Biochemist: The target is a FAS1 domain-containing protein from Methanoculleus: MYGCGDLKATPGRGGFSMATILETLRQSEDLNTFVNLVEIADLKGMLNDRGPFTVFAPTDGAFESLSGEALHDLKQNKNRLADVLMWHIVVGVLRLEEVPGMRNPTIKTLQGSELNVSIIDEEFRVNDARIVTGNIGCDNGVIHIIDGVLMQAMAEIVAR

The starting minibinder is: MISRLEFKLRQLEAYQEYLEYLKEKIENADDEGSSEDKQNRRVYRRVTNYVKELKERIEEEMAQ

Modelled complex:
């Protein structure tokens, strides 16, 4: 069953690469707000870099939970927005099947805060957000889709 | 299945590699002063501290 003839046509880095994190996010119908914010914050280059990264991407529905004022304020300051988004980005790969053995691990984000990954009621969570679709493999990392914007990041924004 | 310590060691390696990558990006930047360049420099300083903290945490756990 092994196809021998195709290997010569794709030398080097291999022709079997998956999409990058950014490309994968853009293909989703439900992650439009997150992608838009990444572009506003000038983080596209980072998410296309070699990584590897783990990204906790909130759904469009998760952003609807924010007040319109909170979302508007988030968009108005690129440095603040980048920090909020970096609370959702971790260097390295975390796959969900690894979590039980570590018993509620904490993970340092690019923003500097730690996230707690846990299992509650047989569902994986990052802080208070549920992971609704996990282990989405990308060329440069992994995406976990979550149903909430991470609260520490939002508390920092709202307190302003 | 990996232990918490093994995961921290893997995180340390990943952050160390990312730190070296950021150093190269900053040294080779052709857009110095841009928003992206400023973010890379902020992240570089943060990751430098994370690597130090993670090494200390691992040493503490290994001394247990």
């Amino acid at each position: 069953m092994y196809g021998c003839g195709d290997l010569k046509a794709t030398p080097g880095r291999g022709g079997f690469s998956m999409a990058t994190i950014l490309e994968t996010l853009r293909q989703s119908e439900d992650l439009n707000t997150f992608v838009n914010l990444v572009e506003i914050a000038d983080l596209k280059g980072m998410l296309n870099d070699r990584g590897p990264f783990t990204v906790f991407a909130p759904t469009d529905g998760a952003f609807e939970s924010l007040s319109g004022e909170a979302l508007h304020d988030l968009k108005q300051n690129k440095n603040r927005l980048a920090d909020v988004l970096m609370w959702h980005i971790v260097v390295g790969v975390l796959r969900l099947e690894e979590v039980p053995g570590m018993r509620n691990p904490t993970i340092k984000t690019l923003q500097g805060s730690e996230l707690n990954v846990s299992i509650i009621d047989e569902e994986f969570r990052v802080n208070d957000a549920r992971i609704v679709t996990g282990n989405i493999g990308c060329d440069n990392g992994v995406i976990h889709i979550i149903d909430g914007v991470l609260m520490q990041a939002m508390a920092e924004i709202v307190a302003r | 299945m990996i232990s918490r310590l093994e995961f921290k060691l893997r995180q340390l390696e990943a952050y160390q590699e990312y730190l070296e990558y950021l150093k190269e990006k900053i040294e080779n930047a052709d857009d110095e002063g841009s928003s992206e360049d400023k973010q890379n420099r902020r992240v570089y300083r943060r990751v430098t501290n994370y690597v130090k903290e993670l090494k200390e945490r691992i040493e503490e756990e290994m001394a247990q």

Structural biologist: All the structures and binding effects we discuss are computed predictions, not laboratory measurements.

Biochemist: What happens to affinity when the first step puts R4D and Y15I into the binder?

Structural biologist: Predicted affinity falls. Binder Arg4 hydrogen-bonds to the backbone of target Met102 and Arg103, while Asp4 bonds to Arg103 and Asn104. Binder Ile15 still rests on target Val91 but loses the tyrosine's bonds to the Val91 and Lys108 backbone. Either swap could be responsible, and neither is kept.

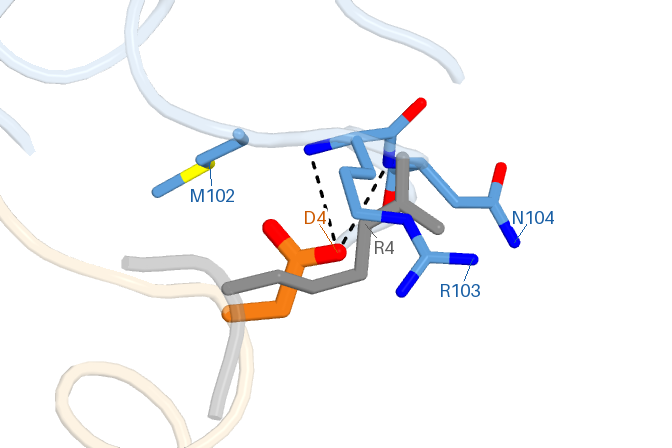
R4D beside target Met102, Arg103 and Asn104, with the old side chain gray, the new one orange and target residues blue. Only one of the repeated predictions is pictured each time, with dashes for its possible hydrogen bonds; the discussion ignores those that don't recur across predictions.

Biochemist: With R42E and R46T, would the binder hold on more firmly?

Structural biologist: No, far less firmly, by prediction. Both binder arginines form salt bridges with target Asp83, and without them the variant cannot be placed reliably. Removing both positive charges while adding an acid near that aspartate is a plausible cause.

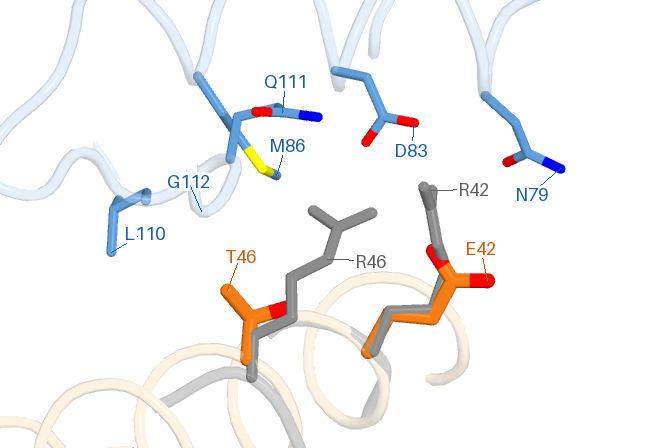
R42E and R46T, overlaid on the earlier pose, near target Asp83, Met86 and Gln111.

Biochemist: Would F7I and V47M make the binder better?

Structural biologist: Probably not; it looks far worse in the prediction. Binder Phe7 lies against a hydrophobic patch of target Leu94, Met102 and Ile107, which the smaller isoleucine hardly reaches. Binder Met47 gains packing against target Leu110, so I suspect the vacated patch, though the swaps aren't separated.

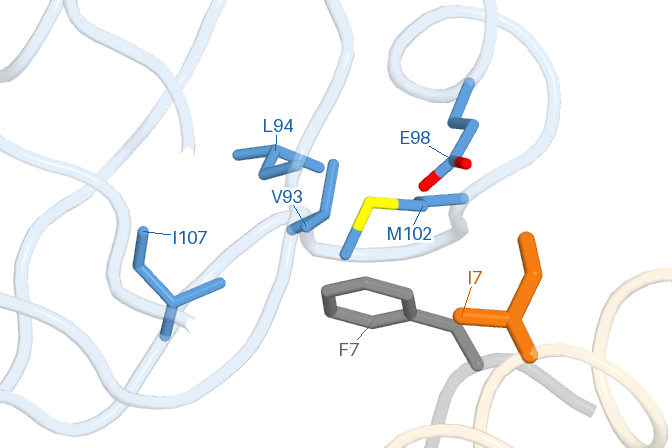
F7I among target Leu94, Met102 and Ile107.

Biochemist: How does affinity respond to R4M and Y18H?

Structural biologist: It is predicted to fall. Binder Met4 touches target Pro105 but cannot make the arginine's hydrogen bonds. Binder His18 keeps the tyrosine's contacts with target Phe53 and Val91 and loses Leu110; a more polar ring may suit that greasy surface less.

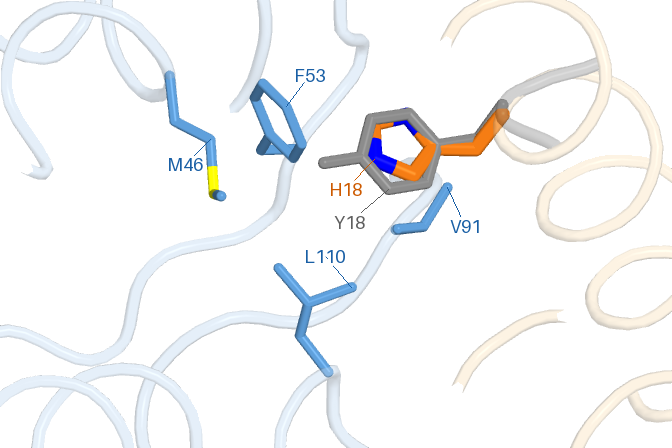
Y18H beside target Phe53, Val91 and Leu110.

Biochemist: Would Y21F and Q39N give a firmer hold?

Structural biologist: Yes, a far firmer predicted hold, and this becomes the parent sequence for the next step. Binder Gln39 only grazes the target, whereas the shorter Asn39 hydrogen-bonds to the backbone of target Ala41 and Asp42 and nestles against Leu43 and Met86. Binder Phe21 gives up the tyrosine's hydrogen bond to target Asp49 but lies against both Asp49 and Arg50. The better-placed amide is an attractive explanation, although the gain belongs to the pair.

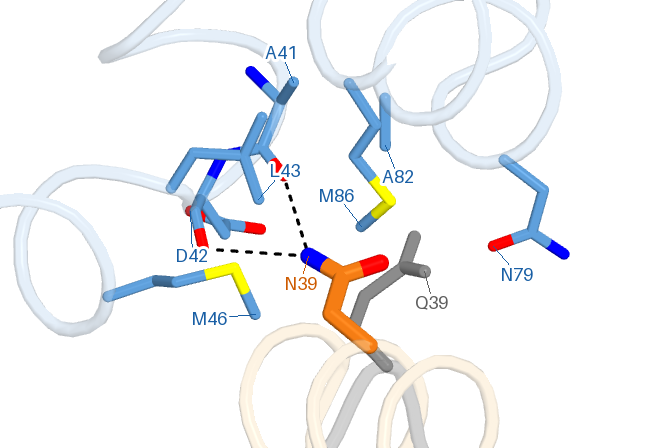
Q39N near target Ala41, Asp42, Leu43 and Met86.

Biochemist: Would F21K and N39M improve on that?

Structural biologist: Probably not; modelled binding is worse. Binder Lys21 puts a positive charge near target Arg50, where the ring had packed. Binder Met39 touches target Ala82 but has no amide for the backbone bonds. Both changes could hurt.

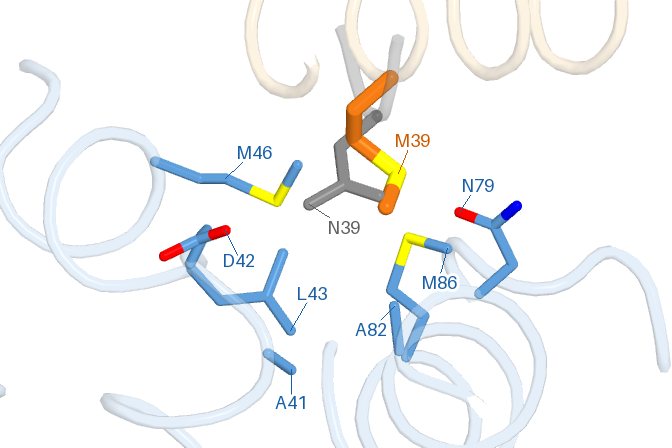
N39M near target Ala41, Asp42 and Ala82.

Biochemist: What happens to affinity with N39Q and R57E?

Structural biologist: Computed affinity drops. One extra methylene at binder position 39 again leaves only glancing contacts, which supports a role for asparagine. However, binder Glu57 also trades the arginine's salt bridge with target Glu114 for one with Lys108, and Glu114 may now repel it.

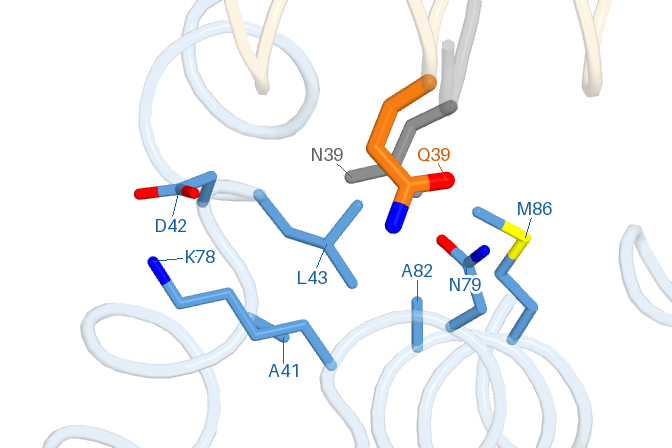
N39Q near target Ala41, Asp42, Asn79 and Met86.

Biochemist: Would the binder grip more firmly with I2A and R46V?

Structural biologist: No, about as firmly as before, the prediction says, so the parent sequence stays. Binder Ala2 loses contact with target Met102. Binder Val46 gives up the bridge to target Asp83 but sits against Gln111 and Gly112. The binder's Arg42 still pairs with that aspartate, which may cushion the loss.

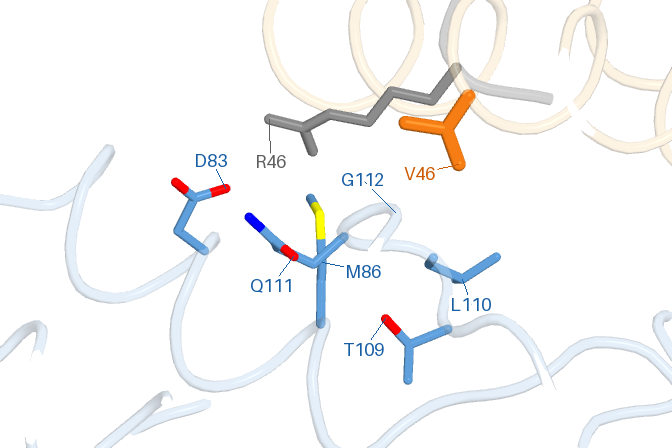
R46V beside target Asp83, Gln111 and Gly112.

Biochemist: Would A14T and Y18V make it better?

Structural biologist: Probably not; predicted binding looks unchanged, and neither is kept. Binder Thr14 reaches target Pro52, while binder Val18 retains target Phe53 and Val91 and adds Gly51. An aromatic ring seems dispensable at 18, at least alongside this threonine.

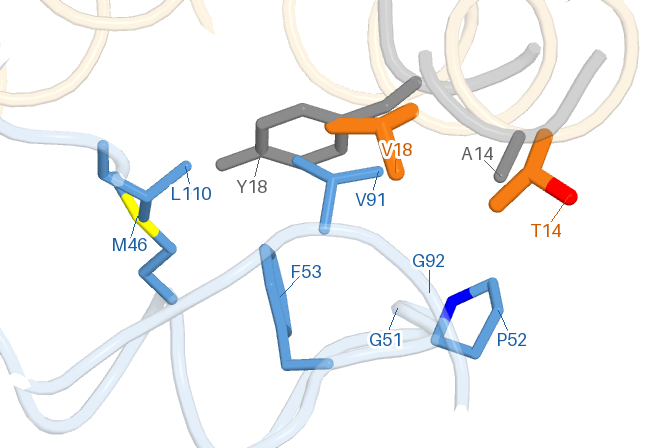
A14T and Y18V near target Gly51, Pro52, Phe53 and Val91.

Biochemist: What do R10N and F21I do to affinity?

Structural biologist: They lower it in the prediction. Binder Arg10 forms a salt bridge with target Glu98 and a hydrogen bond to the Val93 backbone; the short, neutral asparagine makes neither. Binder Ile21 still meets target Asp49 and Arg50, so the lost arginine seems the likelier cause.

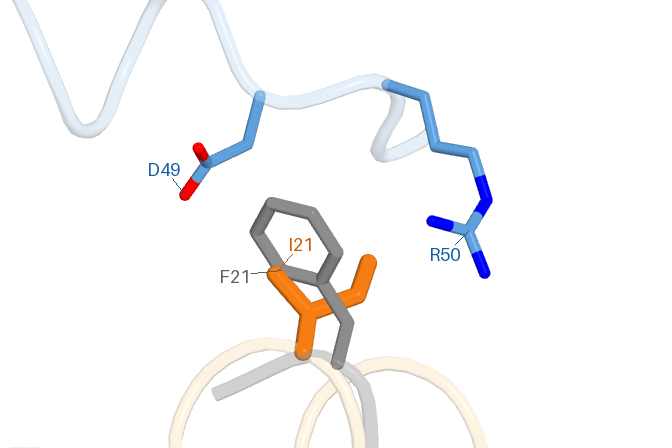
F21I beside target Asp49 and Arg50.

Biochemist: With R42L and V51A, would it hold the target more firmly?

Structural biologist: Yes, more firmly as modelled, and both swaps join the parent sequence. The contacts don't readily explain it. Binder Leu42 loses the bridge to target Asp83, leaving that to binder Arg46, and position 51 has no lasting target contact before or after. Elsewhere, binder Tyr50 gains a backbone bond to target Leu110, while binder Tyr15 loses its two.

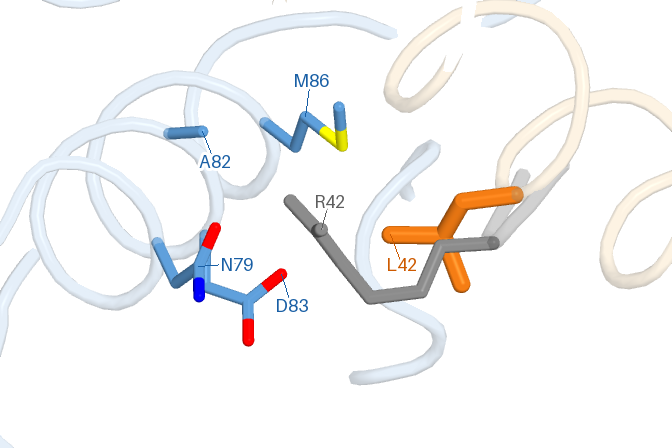
R42L near target Asn79, Ala82 and Asp83.

Biochemist: Would A14S and N40R be an improvement?

Structural biologist: Probably not; the prediction is about level, so they aren't carried forward. Binder Ser14 touches target Pro52 just as alanine does. Binder Arg40 gains a bond to the target's Gly45 backbone and a bridge to Asp49, but binder Lys25 loses its own bridge to that aspartate, so the changes may cancel.

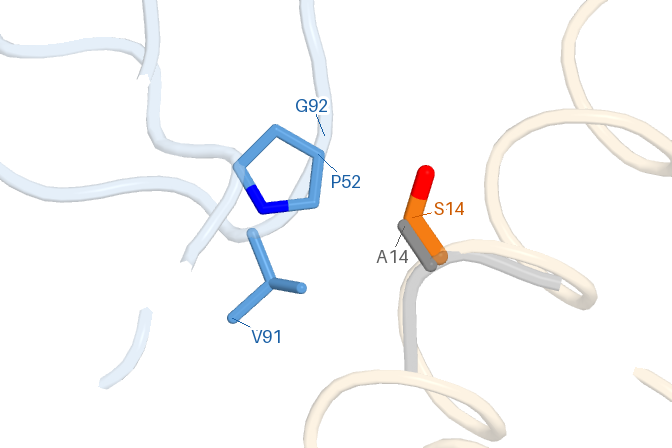
A14S beside target Pro52, Val91 and Gly92.

Biochemist: Where does affinity go with A14M and Y18A?

Structural biologist: Predicted affinity goes down. Binder Met14 shifts from target Pro52 to Gly92, and binder Ala18 no longer packs against target Phe53 and Val91. Valine kept those contacts, so alanine may simply be too small.

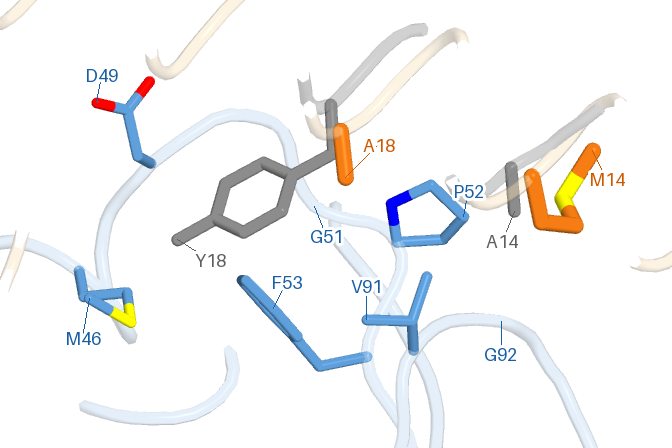
A14M and Y18A near target Pro52, Phe53, Val91 and Gly92.

Biochemist: Would F7Q and E36F tighten the hold?

Structural biologist: No, it is expected to loosen. The binder's polar Gln7 abandons target Leu94, Met102 and Ile107, while binder residue 36 only brushes the target in either form. That again points toward the missing ring at 7.

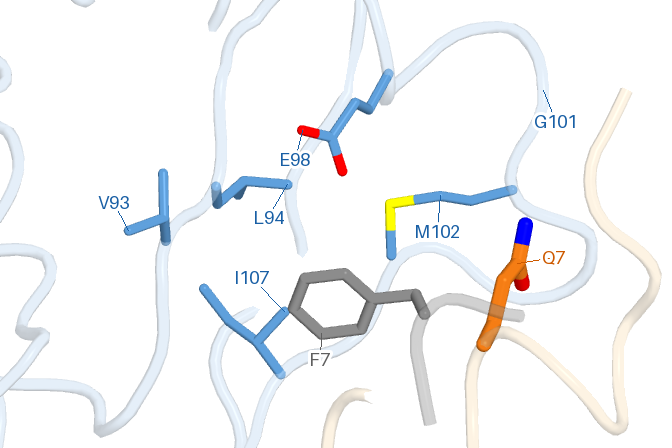
F7Q near target Leu94, Gly101, Met102 and Ile107.

Biochemist: Would I2L and R46E make a better binder?

Structural biologist: Probably not; it is predicted to be far worse, with no trustworthy bound arrangement. In the parent sequence, Ile2 touches target Glu98, and Arg46 supplies the only remaining bridge to target Asp83. Glutamate probably turns that attraction into repulsion, though I can't exclude an effect of the leucine.

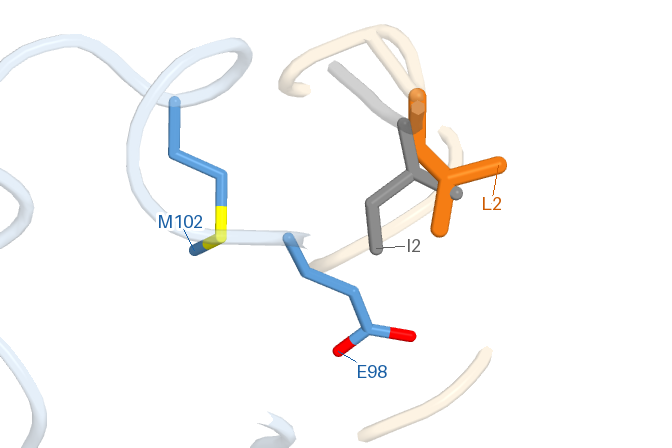
I2L, overlaid on the earlier pose, near target Glu98 and Met102.

Biochemist: What happens to affinity with R4W and Y50S?

Structural biologist: Computed affinity falls sharply. Binder Tyr50 lies against target Lys108, Leu110 and Gly112 and hydrogen-bonds to the backbone from Leu110 to Gly112. Serine keeps only the Lys108 contact, presumably lacking the bulk and reach for the rest. Binder Trp4 still touches target Met102 but loses the arginine's backbone bonds, which may add to the cost.

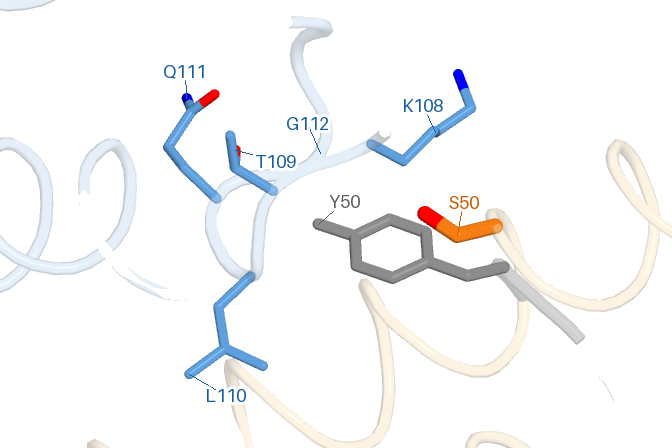
Y50S beside target Lys108, Leu110, Gln111 and Gly112.

Biochemist: Would it bind more firmly with R4N and E53A?

Structural biologist: No, about as firmly in the prediction, and the parent sequence stands. Binder Asn4 keeps the backbone bond to target Met102, though not to Arg103. Binder Ala53 loses the glutamate's bridge to target Lys108, which suggests that pairing is expendable.

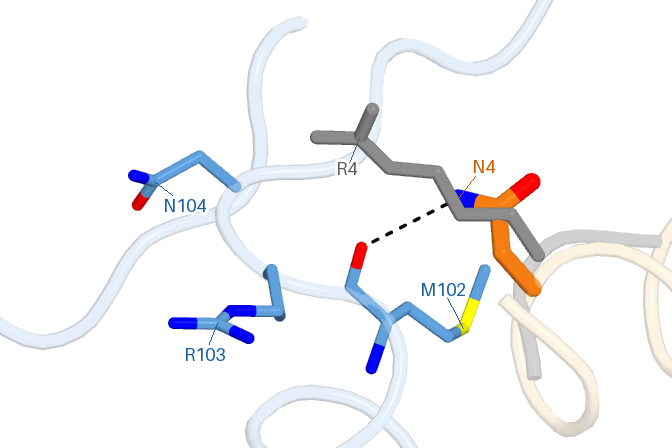
R4N beside target Met102, Arg103 and Asn104.

Biochemist: Would S3M and Y15L help?

Structural biologist: Probably not; modelled binding looks worse. Binder position 3 goes from fleeting contact to none that lasts, and binder Leu15 meets target Val91 as the tyrosine does. The binder's Met1 and Ile2 lose their packing on the target, but the swapped residues' own contacts offer no clear cause.

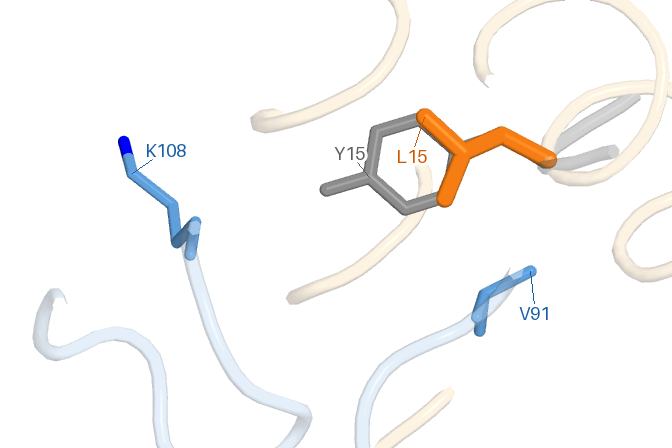
Y15L beside target Val91 and Lys108.

Biochemist: How does affinity change with R4V and Y15I?

Structural biologist: It is predicted to drop. Binder Val4 touches target Met102 without the arginine's hydrogen bonds, and binder Ile15 stays on target Val91. Binder Tyr50 also loses its bonds to target Leu110 and Gln111, so the pair may disturb how the helices sit.

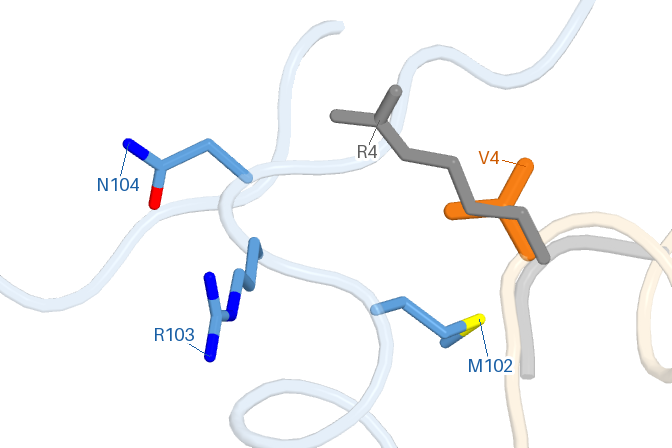
R4V beside target Met102, Arg103 and Asn104.

Biochemist: Which design comes out best overall?

Structural biologist: The one carrying Y21F, Q39N, R42L and V51A. It is predicted to bind far better than the start, with a confidently modelled interface: MISRLEFKLRQLEAYQEYLEFLKEKIENADDEGSSEDKNNRLVYRRVTNYAKELKERIEEEMAQ

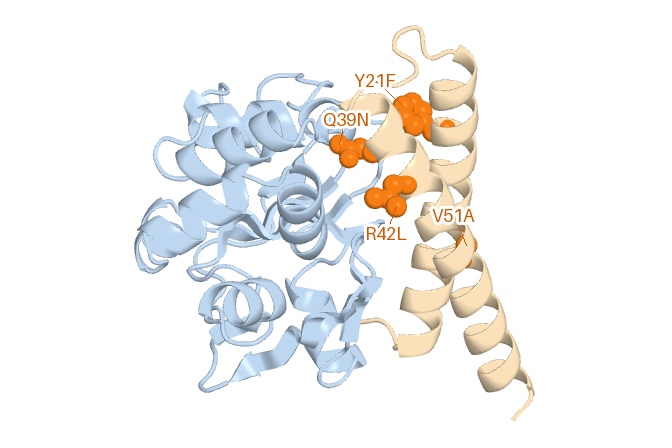
The final complex, with the target pale blue, the binder pale orange and the side chains changed by Y21F, Q39N, R42L and V51A as orange spheres.

Biochemist: So what does this target want from a binder?

Structural biologist: The swaps come in pairs, so preferences at single positions are inferences. On the binder's first helix, the predictions favor Phe7 for the target's Leu94, Met102 and Ile107 patch, Arg10 for target Glu98, and tyrosine over leucine or isoleucine at 15. They also favor enough nonpolar bulk at 18 to cover target Phe53 and Val91, and phenylalanine at 21 against target Asp49. At binder position 4, hydrogen-bonding arginine or asparagine appears in the designs that fare best.

On the second helix, they favor the short amide of Asn39 and the long ring of Tyr50, each combining packing with bonds to the target's backbone, plus an arginine facing target Asp83. One seems enough, since the best design pairs binder Arg46 with Leu42 and Ala51. They disfavor acids facing that aspartate, lysine beside target Arg50, longer side chains at binder position 39, and smaller replacements for the binder's rings at 7 and 50.